Interviewer: The target is a cupin type-2 domain-containing protein from Thermotogota: MKIIVRKPDEVPVVRYDNPEKAWKVTKRVMVGEKEGARHFVTRVFTIEPGGYTPKHTHPWEHEILVIKGKGTVFTEEGDREVEPGTALFVPPGSVHQLSNRSDENFVFACVVPMEGET

The starting binder is a nanobody: EVQLQASGGGLVQAGGSLRLSCAASRSFLSKLVVGWYRQAPGKQRELVASIYAGGSSWYPDSVKGRFAISRDNAENTVYLQMNSLKPEDTAVYYCNTNRDWFDVFWGQGTQVTVSS

How does it sit?

Designer: Structures and outcomes here all come from computational prediction, not measurement. Numbering is sequential along each chain, not by an antibody scheme. The binder's Val33, Tyr37, Leu47, Ser50 and Asn98 gather around the target's Thr57–Trp60 loop. In CDR2, Tyr52 and Ala53 reach target Glu115, while CDR3's Trp101 lies against a patch including target Tyr16 and Phe45.

Interviewer: In the first round, is binding gained or reduced with Y52L+F102Y?

Designer: Greatly reduced, the prediction says. Tyr52 rests against target Trp60, Pro113 and Glu115, and Phe102 against target Tyr16, Asn18 and Lys21. The variant has no reliable pose. Losing the ring at 52 may be responsible, but the mutations aren't separated.

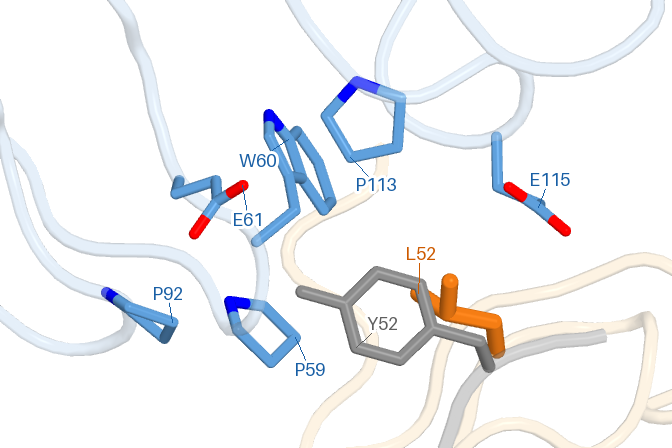
Y52L near target Trp60 and Pro113, with the old side chain gray, the new orange and target residues blue. Throughout, dashed lines are the polar contacts of just the one model drawn; the discussion ignores those that don't recur across predictions.

Interviewer: How does N96Y+W101E alter the interaction?

Designer: It's predicted to be diminished. Tyr96 in CDR3 leans on target His58 and Pro59, which asparagine only grazes. Glu101 forms a salt bridge with target Arg43, but leaves tryptophan's largely hydrophobic patch and approaches the like-charged target Glu117. That trade probably costs more than it returns.

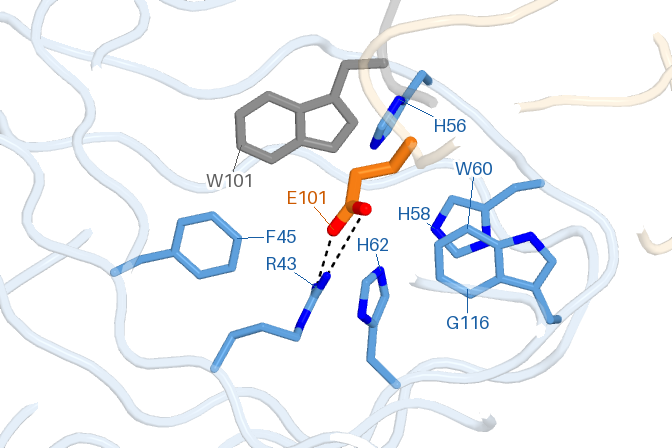
W101E near target Arg43, Phe45 and His56.

Interviewer: What does A53S+W58F do to complex formation?

Designer: It's predicted to leave it about the same. Ser53 keeps alanine's backbone hydrogen bond to target Glu115 and adds one through its hydroxyl. Phe58 in CDR2 covers target Pro92 as tryptophan does. The starting design remains the current lead.

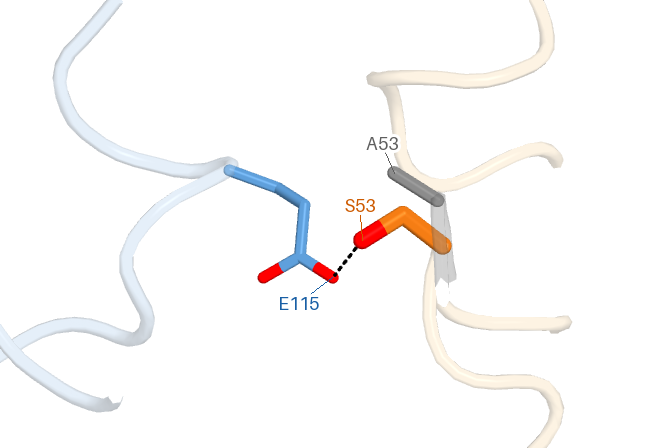
A53S beside target Glu115.

Interviewer: Is the interaction likely to be reinforced by L32I+R99E?

Designer: No, it's predicted to be badly undermined, with no dependable pose. Leu32 in CDR1 only brushes the target, while Arg99's backbone hydrogen-bonds to target Thr118. Glutamate may be unwelcome near the target's acidic tail.

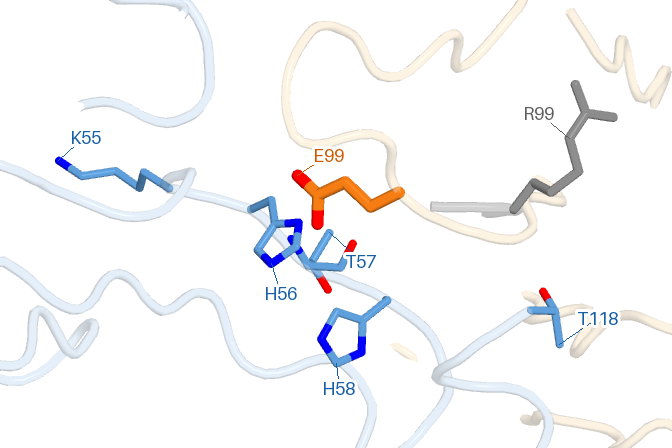
R99E overlaid on the earlier pose, near target Thr57 and Thr118.

Interviewer: What is the binding consequence of V34F+G35F?

Designer: Much weaker predicted binding, and no trustworthy placement. Both CDR1 residues just skim target Pro59. Two large rings could crowd that loop or disturb the nanobody's own fold.

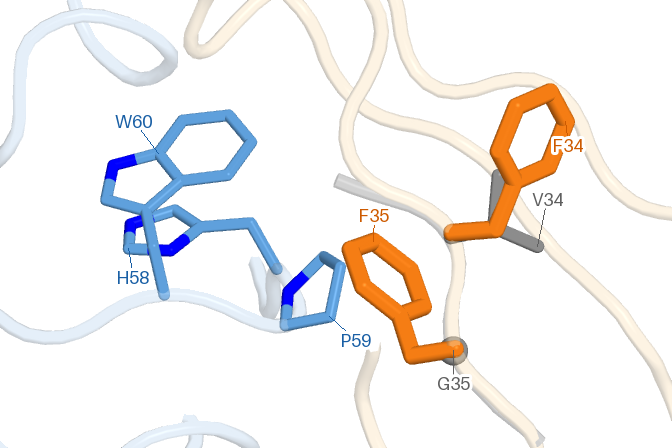
V34F and G35F overlaid on the earlier pose, beside target His58, Pro59 and Trp60.

Interviewer: Against the current lead, is Y52H+F102M tighter or looser?

Designer: Far looser in the prediction, which finds no settled pose. Histidine offers target Trp60 and Pro113 a smaller ring than tyrosine, and methionine offers target Tyr16 none. Either could matter.

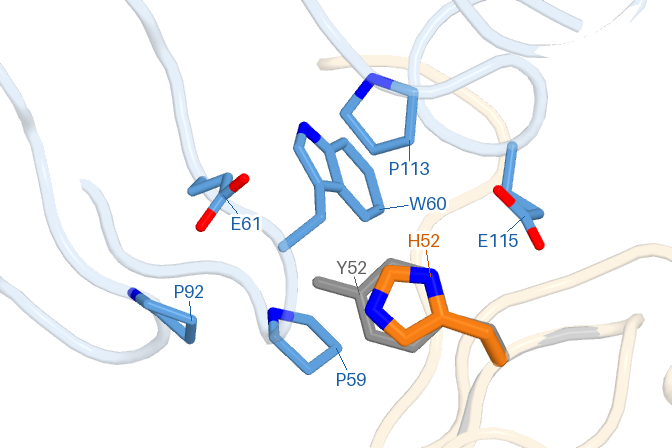
Y52H near target Trp60, Glu61 and Pro113.

Interviewer: Is binding gained or reduced with W58Y+W101F?

Designer: Predicted binding is reduced. Tyr58 still meets target Pro92, but Phe101 retains only target Tyr16 and Phe45 from tryptophan's broad footprint. Binder Tyr37 also leaves target Gly93. The thinner coverage may explain it.

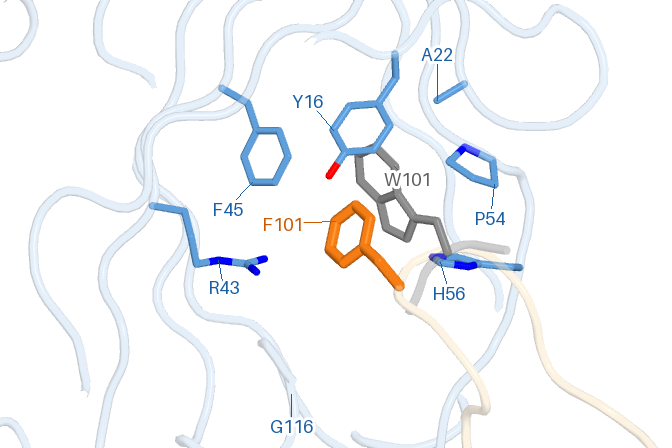
W101F near target Tyr16, Ala22 and Phe45.

Interviewer: How does L32I+V33F alter the interaction?

Designer: It's sharply diminished in the model, without a credible pose. Leu32 is peripheral, but Val33 nestles against target Pro59, Trp60 and Glu115, where phenylalanine may not fit.

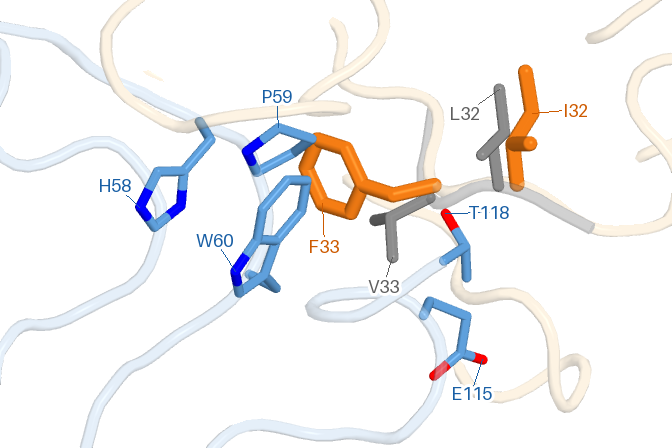
L32I and V33F overlaid on the earlier pose, near target Pro59, Trp60 and Glu115.

Interviewer: What do you expect of V34D+Y52P for complex formation?

Designer: It's predicted to be strongly disfavoured, and no clear pose emerges. Proline removes the ring lying against target Trp60 and restricts the backbone, while Asp34 may push a charge into the nanobody's core.

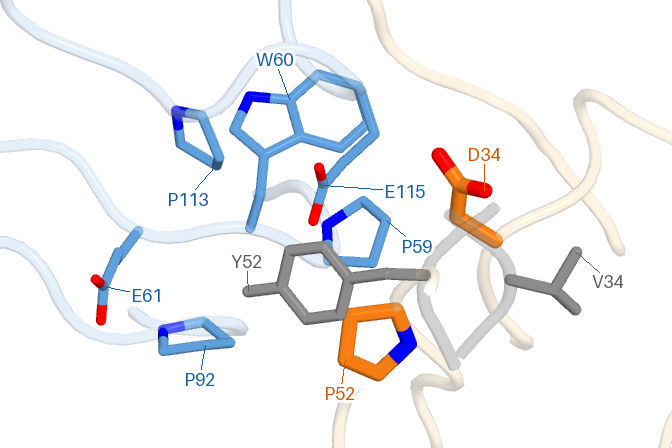
V34D and Y52P near target Pro59, Trp60 and Pro113.

Interviewer: Is W101F+F102D likely to reinforce the interaction?

Designer: Yes, it's predicted to, and this becomes the current lead. Phe101 now covers most of tryptophan's patch, reaches target His56, and hydrogen-bonds to target Lys21 through its backbone. Asp102 gives up phenylalanine's contacts and makes no lasting ones. Binder Tyr37 loses target Thr57 and Gly93, while Tyr52 gains target Glu61 and Asn98 a backbone hydrogen bond to target Trp60. Since W101F fares worse alongside W58Y, Asp102 may be letting CDR3 settle differently.

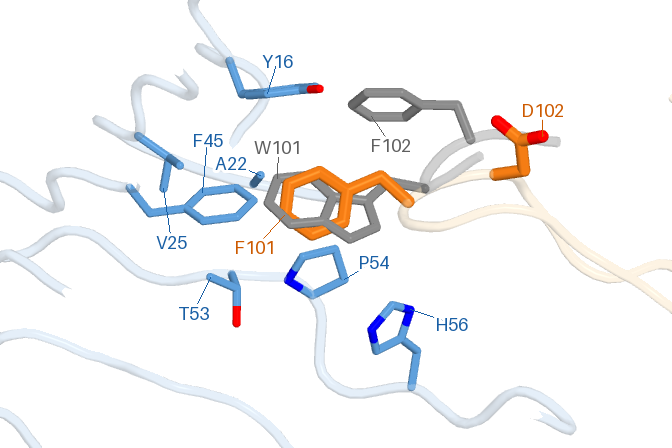
W101F and F102D near target Tyr16, Phe45 and Pro54.

Interviewer: Building on that, what is the binding consequence of A53S+S57T?

Designer: Enhanced predicted binding, so both mutations join the current lead. Ser53 again adds a hydrogen bond to target Glu115, while CDR2 position 57 makes no consistent contact as serine or threonine. A53S brought no net gain with W58F, so that bond alone can't take the credit.

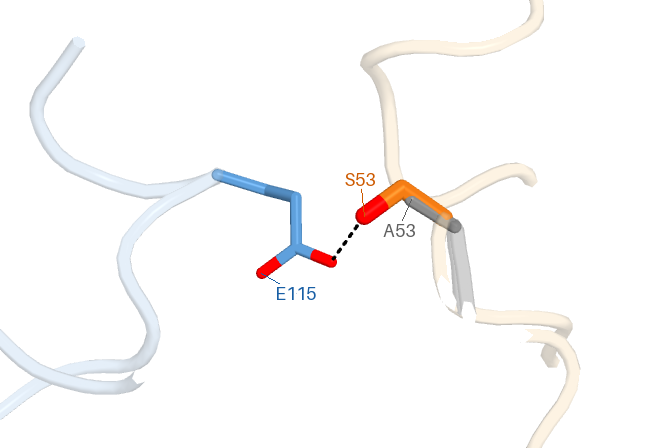
A53S next to target Glu115.

Interviewer: Is L32Q+S50W tighter or looser than the current lead?

Designer: Much looser as modelled, with no reliable pose. Leu32 hardly reaches target Glu115, but Ser50 sits against target Pro59 and hydrogen-bonds to its backbone. Tryptophan probably lacks room there.

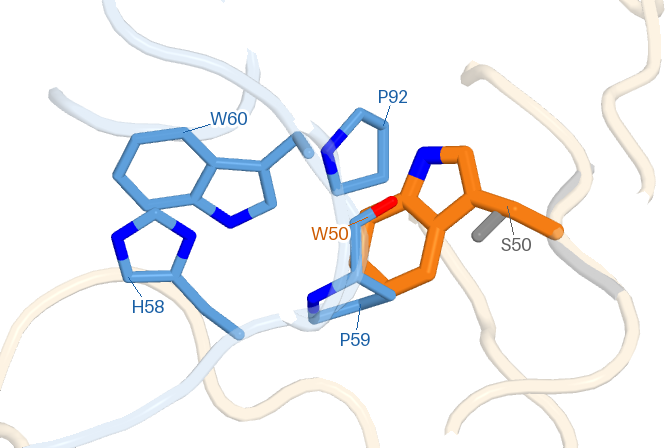
S50W overlaid on the earlier pose, near target Pro59 and Pro92.

Interviewer: Is binding gained or reduced with S53D+D100N?

Designer: Greatly reduced, by prediction. Asp53 loses serine's side-chain hydrogen bond and sets an acid beside target Glu115. In CDR3, Asn100 trades aspartate's salt bridge with target Arg43 for hydrogen bonds to Arg43, Lys27 and the Glu117 backbone. Those apparently don't make up for the poorer charge matching.

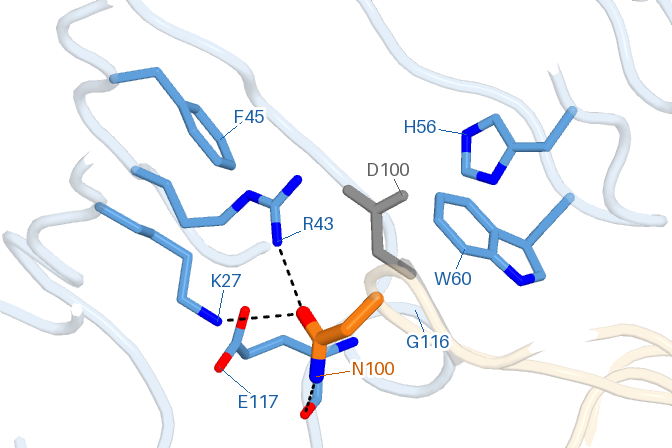
D100N near target Lys27, Arg43 and Glu117.

Interviewer: How does G54D+N98D alter the interaction?

Designer: It's predicted to be heavily diminished. Position 54 in CDR2 stays at the fringe of target Glu115, now with a like charge. Asp98 loses asparagine's hydrogen bond to the target Thr57 backbone, plausibly because it lacks a side-chain donor. Binder Asp100 also shifts from target Trp60 and Gly116 toward Lys27 and Glu117.

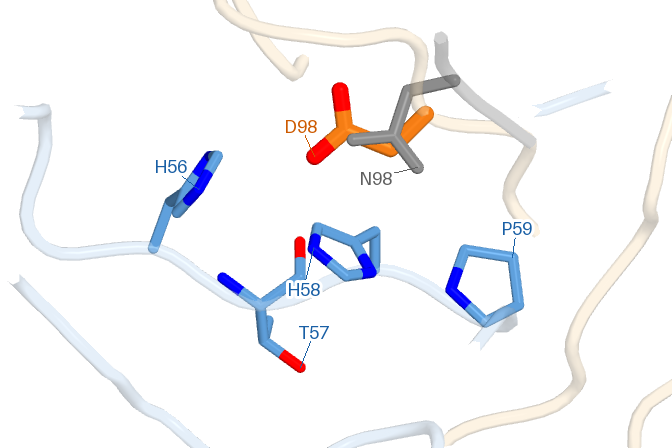
N98D near target Thr57 and His58.

Interviewer: What does S50Y+N98Y do to complex formation?

Designer: It's predicted to be strongly disfavoured, leaving no convincing pose. Ser50 and Asn98 both hydrogen-bond to the backbone of the target's Thr57–Trp60 loop, and tyrosines are probably too long to reproduce that.

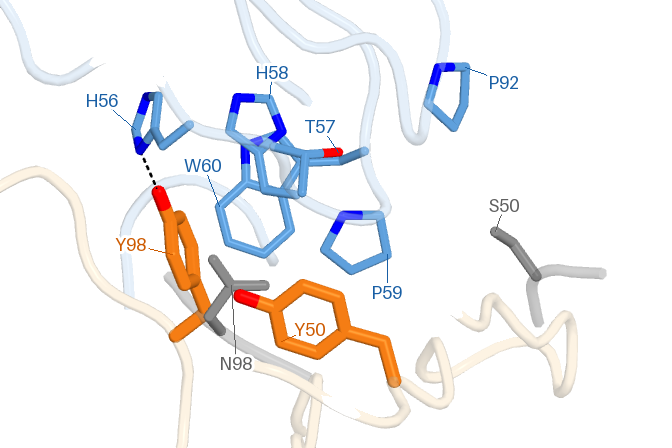
S50Y and N98Y around target Thr57, Pro59 and Trp60.

Interviewer: Is V33W+F101W likely to reinforce the interaction?

Designer: No, the model has it severely undermined and can't place it with confidence. Tryptophan at 101 fits the Tyr16 patch of the target in the starting design, so suspicion falls on bulk replacing Val33 beside target Trp60, though this pair doesn't prove it.

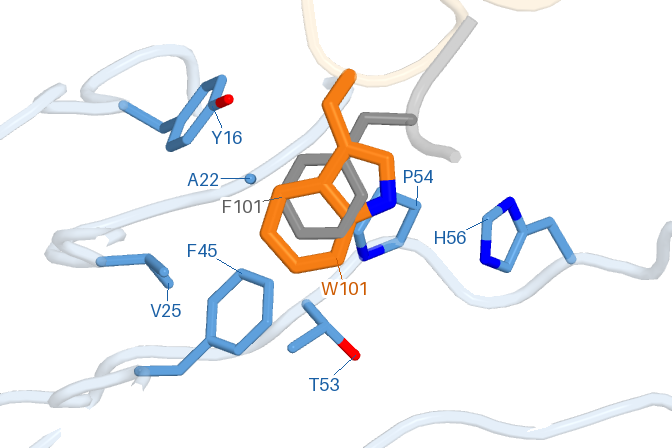
F101W near target Tyr16, Val25 and Phe45.

Interviewer: What is the binding consequence of Y52P+F101D?

Designer: Far weaker predicted binding, with no dependable pose. Tyr52's hydrogen bond to target Glu61 goes along with its ring, and aspartate is a poor chemical match for target Tyr16, Phe45 and Pro54, which Phe101 covers.

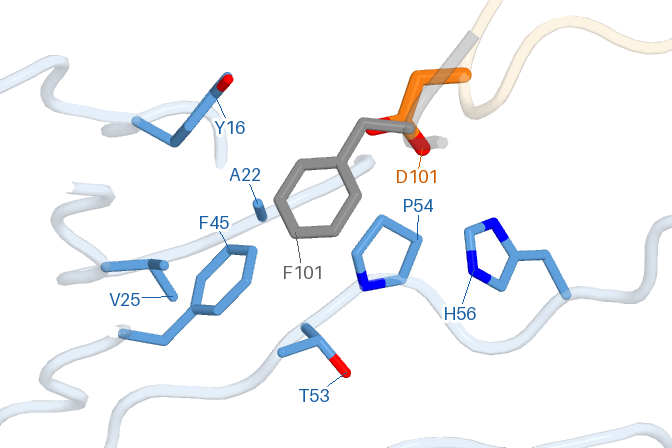
F101D near target Tyr16, Phe45 and Pro54.

Interviewer: Is G54T+D100S tighter or looser than the current lead?

Designer: Looser, the model predicts. Thr54, like glycine, scarcely meets target Glu115. Ser100 keeps its contacts with target Trp60 and Gly116, but the Arg43 salt bridge becomes a hydrogen bond, and binder Arg99 slips off Gly116. The missing charge is a plausible cause.

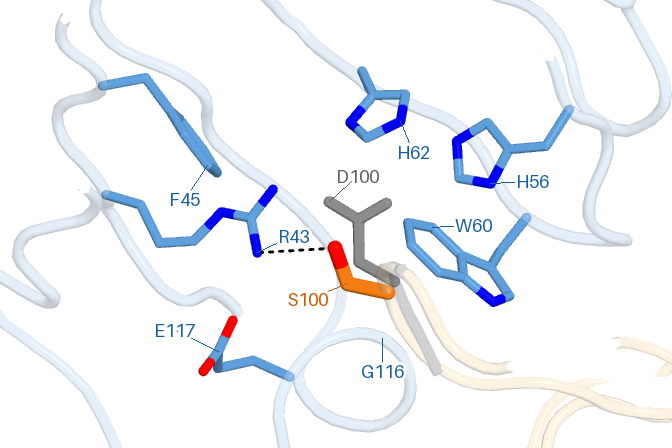
D100S near target Arg43, Trp60 and Gly116.

Interviewer: Which design comes out best overall?

Designer: The one carrying A53S+S57T+W101F+F102D, with a confidently modelled interface and far better predicted binding than the start: EVQLQASGGGLVQAGGSLRLSCAASRSFLSKLVVGWYRQAPGKQRELVASIYSGGSTWYPDSVKGRFAISRDNAENTVYLQMNSLKPEDTAVYYCNTNRDFDDVFWGQGTQVTVSS

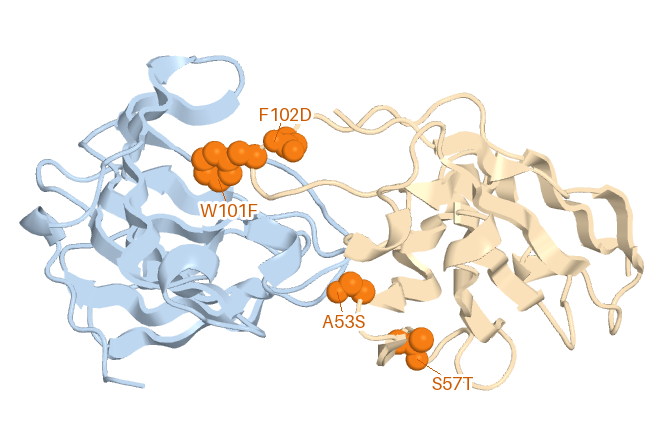
The final complex, target pale blue and binder pale orange, with side chains that differ from the start as orange spheres.

Interviewer: What does this target want from a binder?

Designer: The predictions favour compact side chains around the target's Thr57–Trp60 loop: Val33 for close contact, and Ser50 and Asn98 for hydrogen bonds to its backbone. They favour aromatic rings on either side, with Tyr52 against target Trp60 and Pro113, and Phe101 on the Tyr16 and Phe45 patch. Binder Leu47 and Trp58 cover target Pro92. Polar partners complete the fit: Ser53 with target Glu115, Asp100 with target Arg43, and Asp103 with target Lys21.

They disfavour variants with bulky rings at binder positions 33 to 35, 50 or 98, without Tyr52 or the charge at 100, or with acids at 101 or at 53 and 54 beside target Glu115. The mutations all come in pairs, so each single-position preference remains an inference.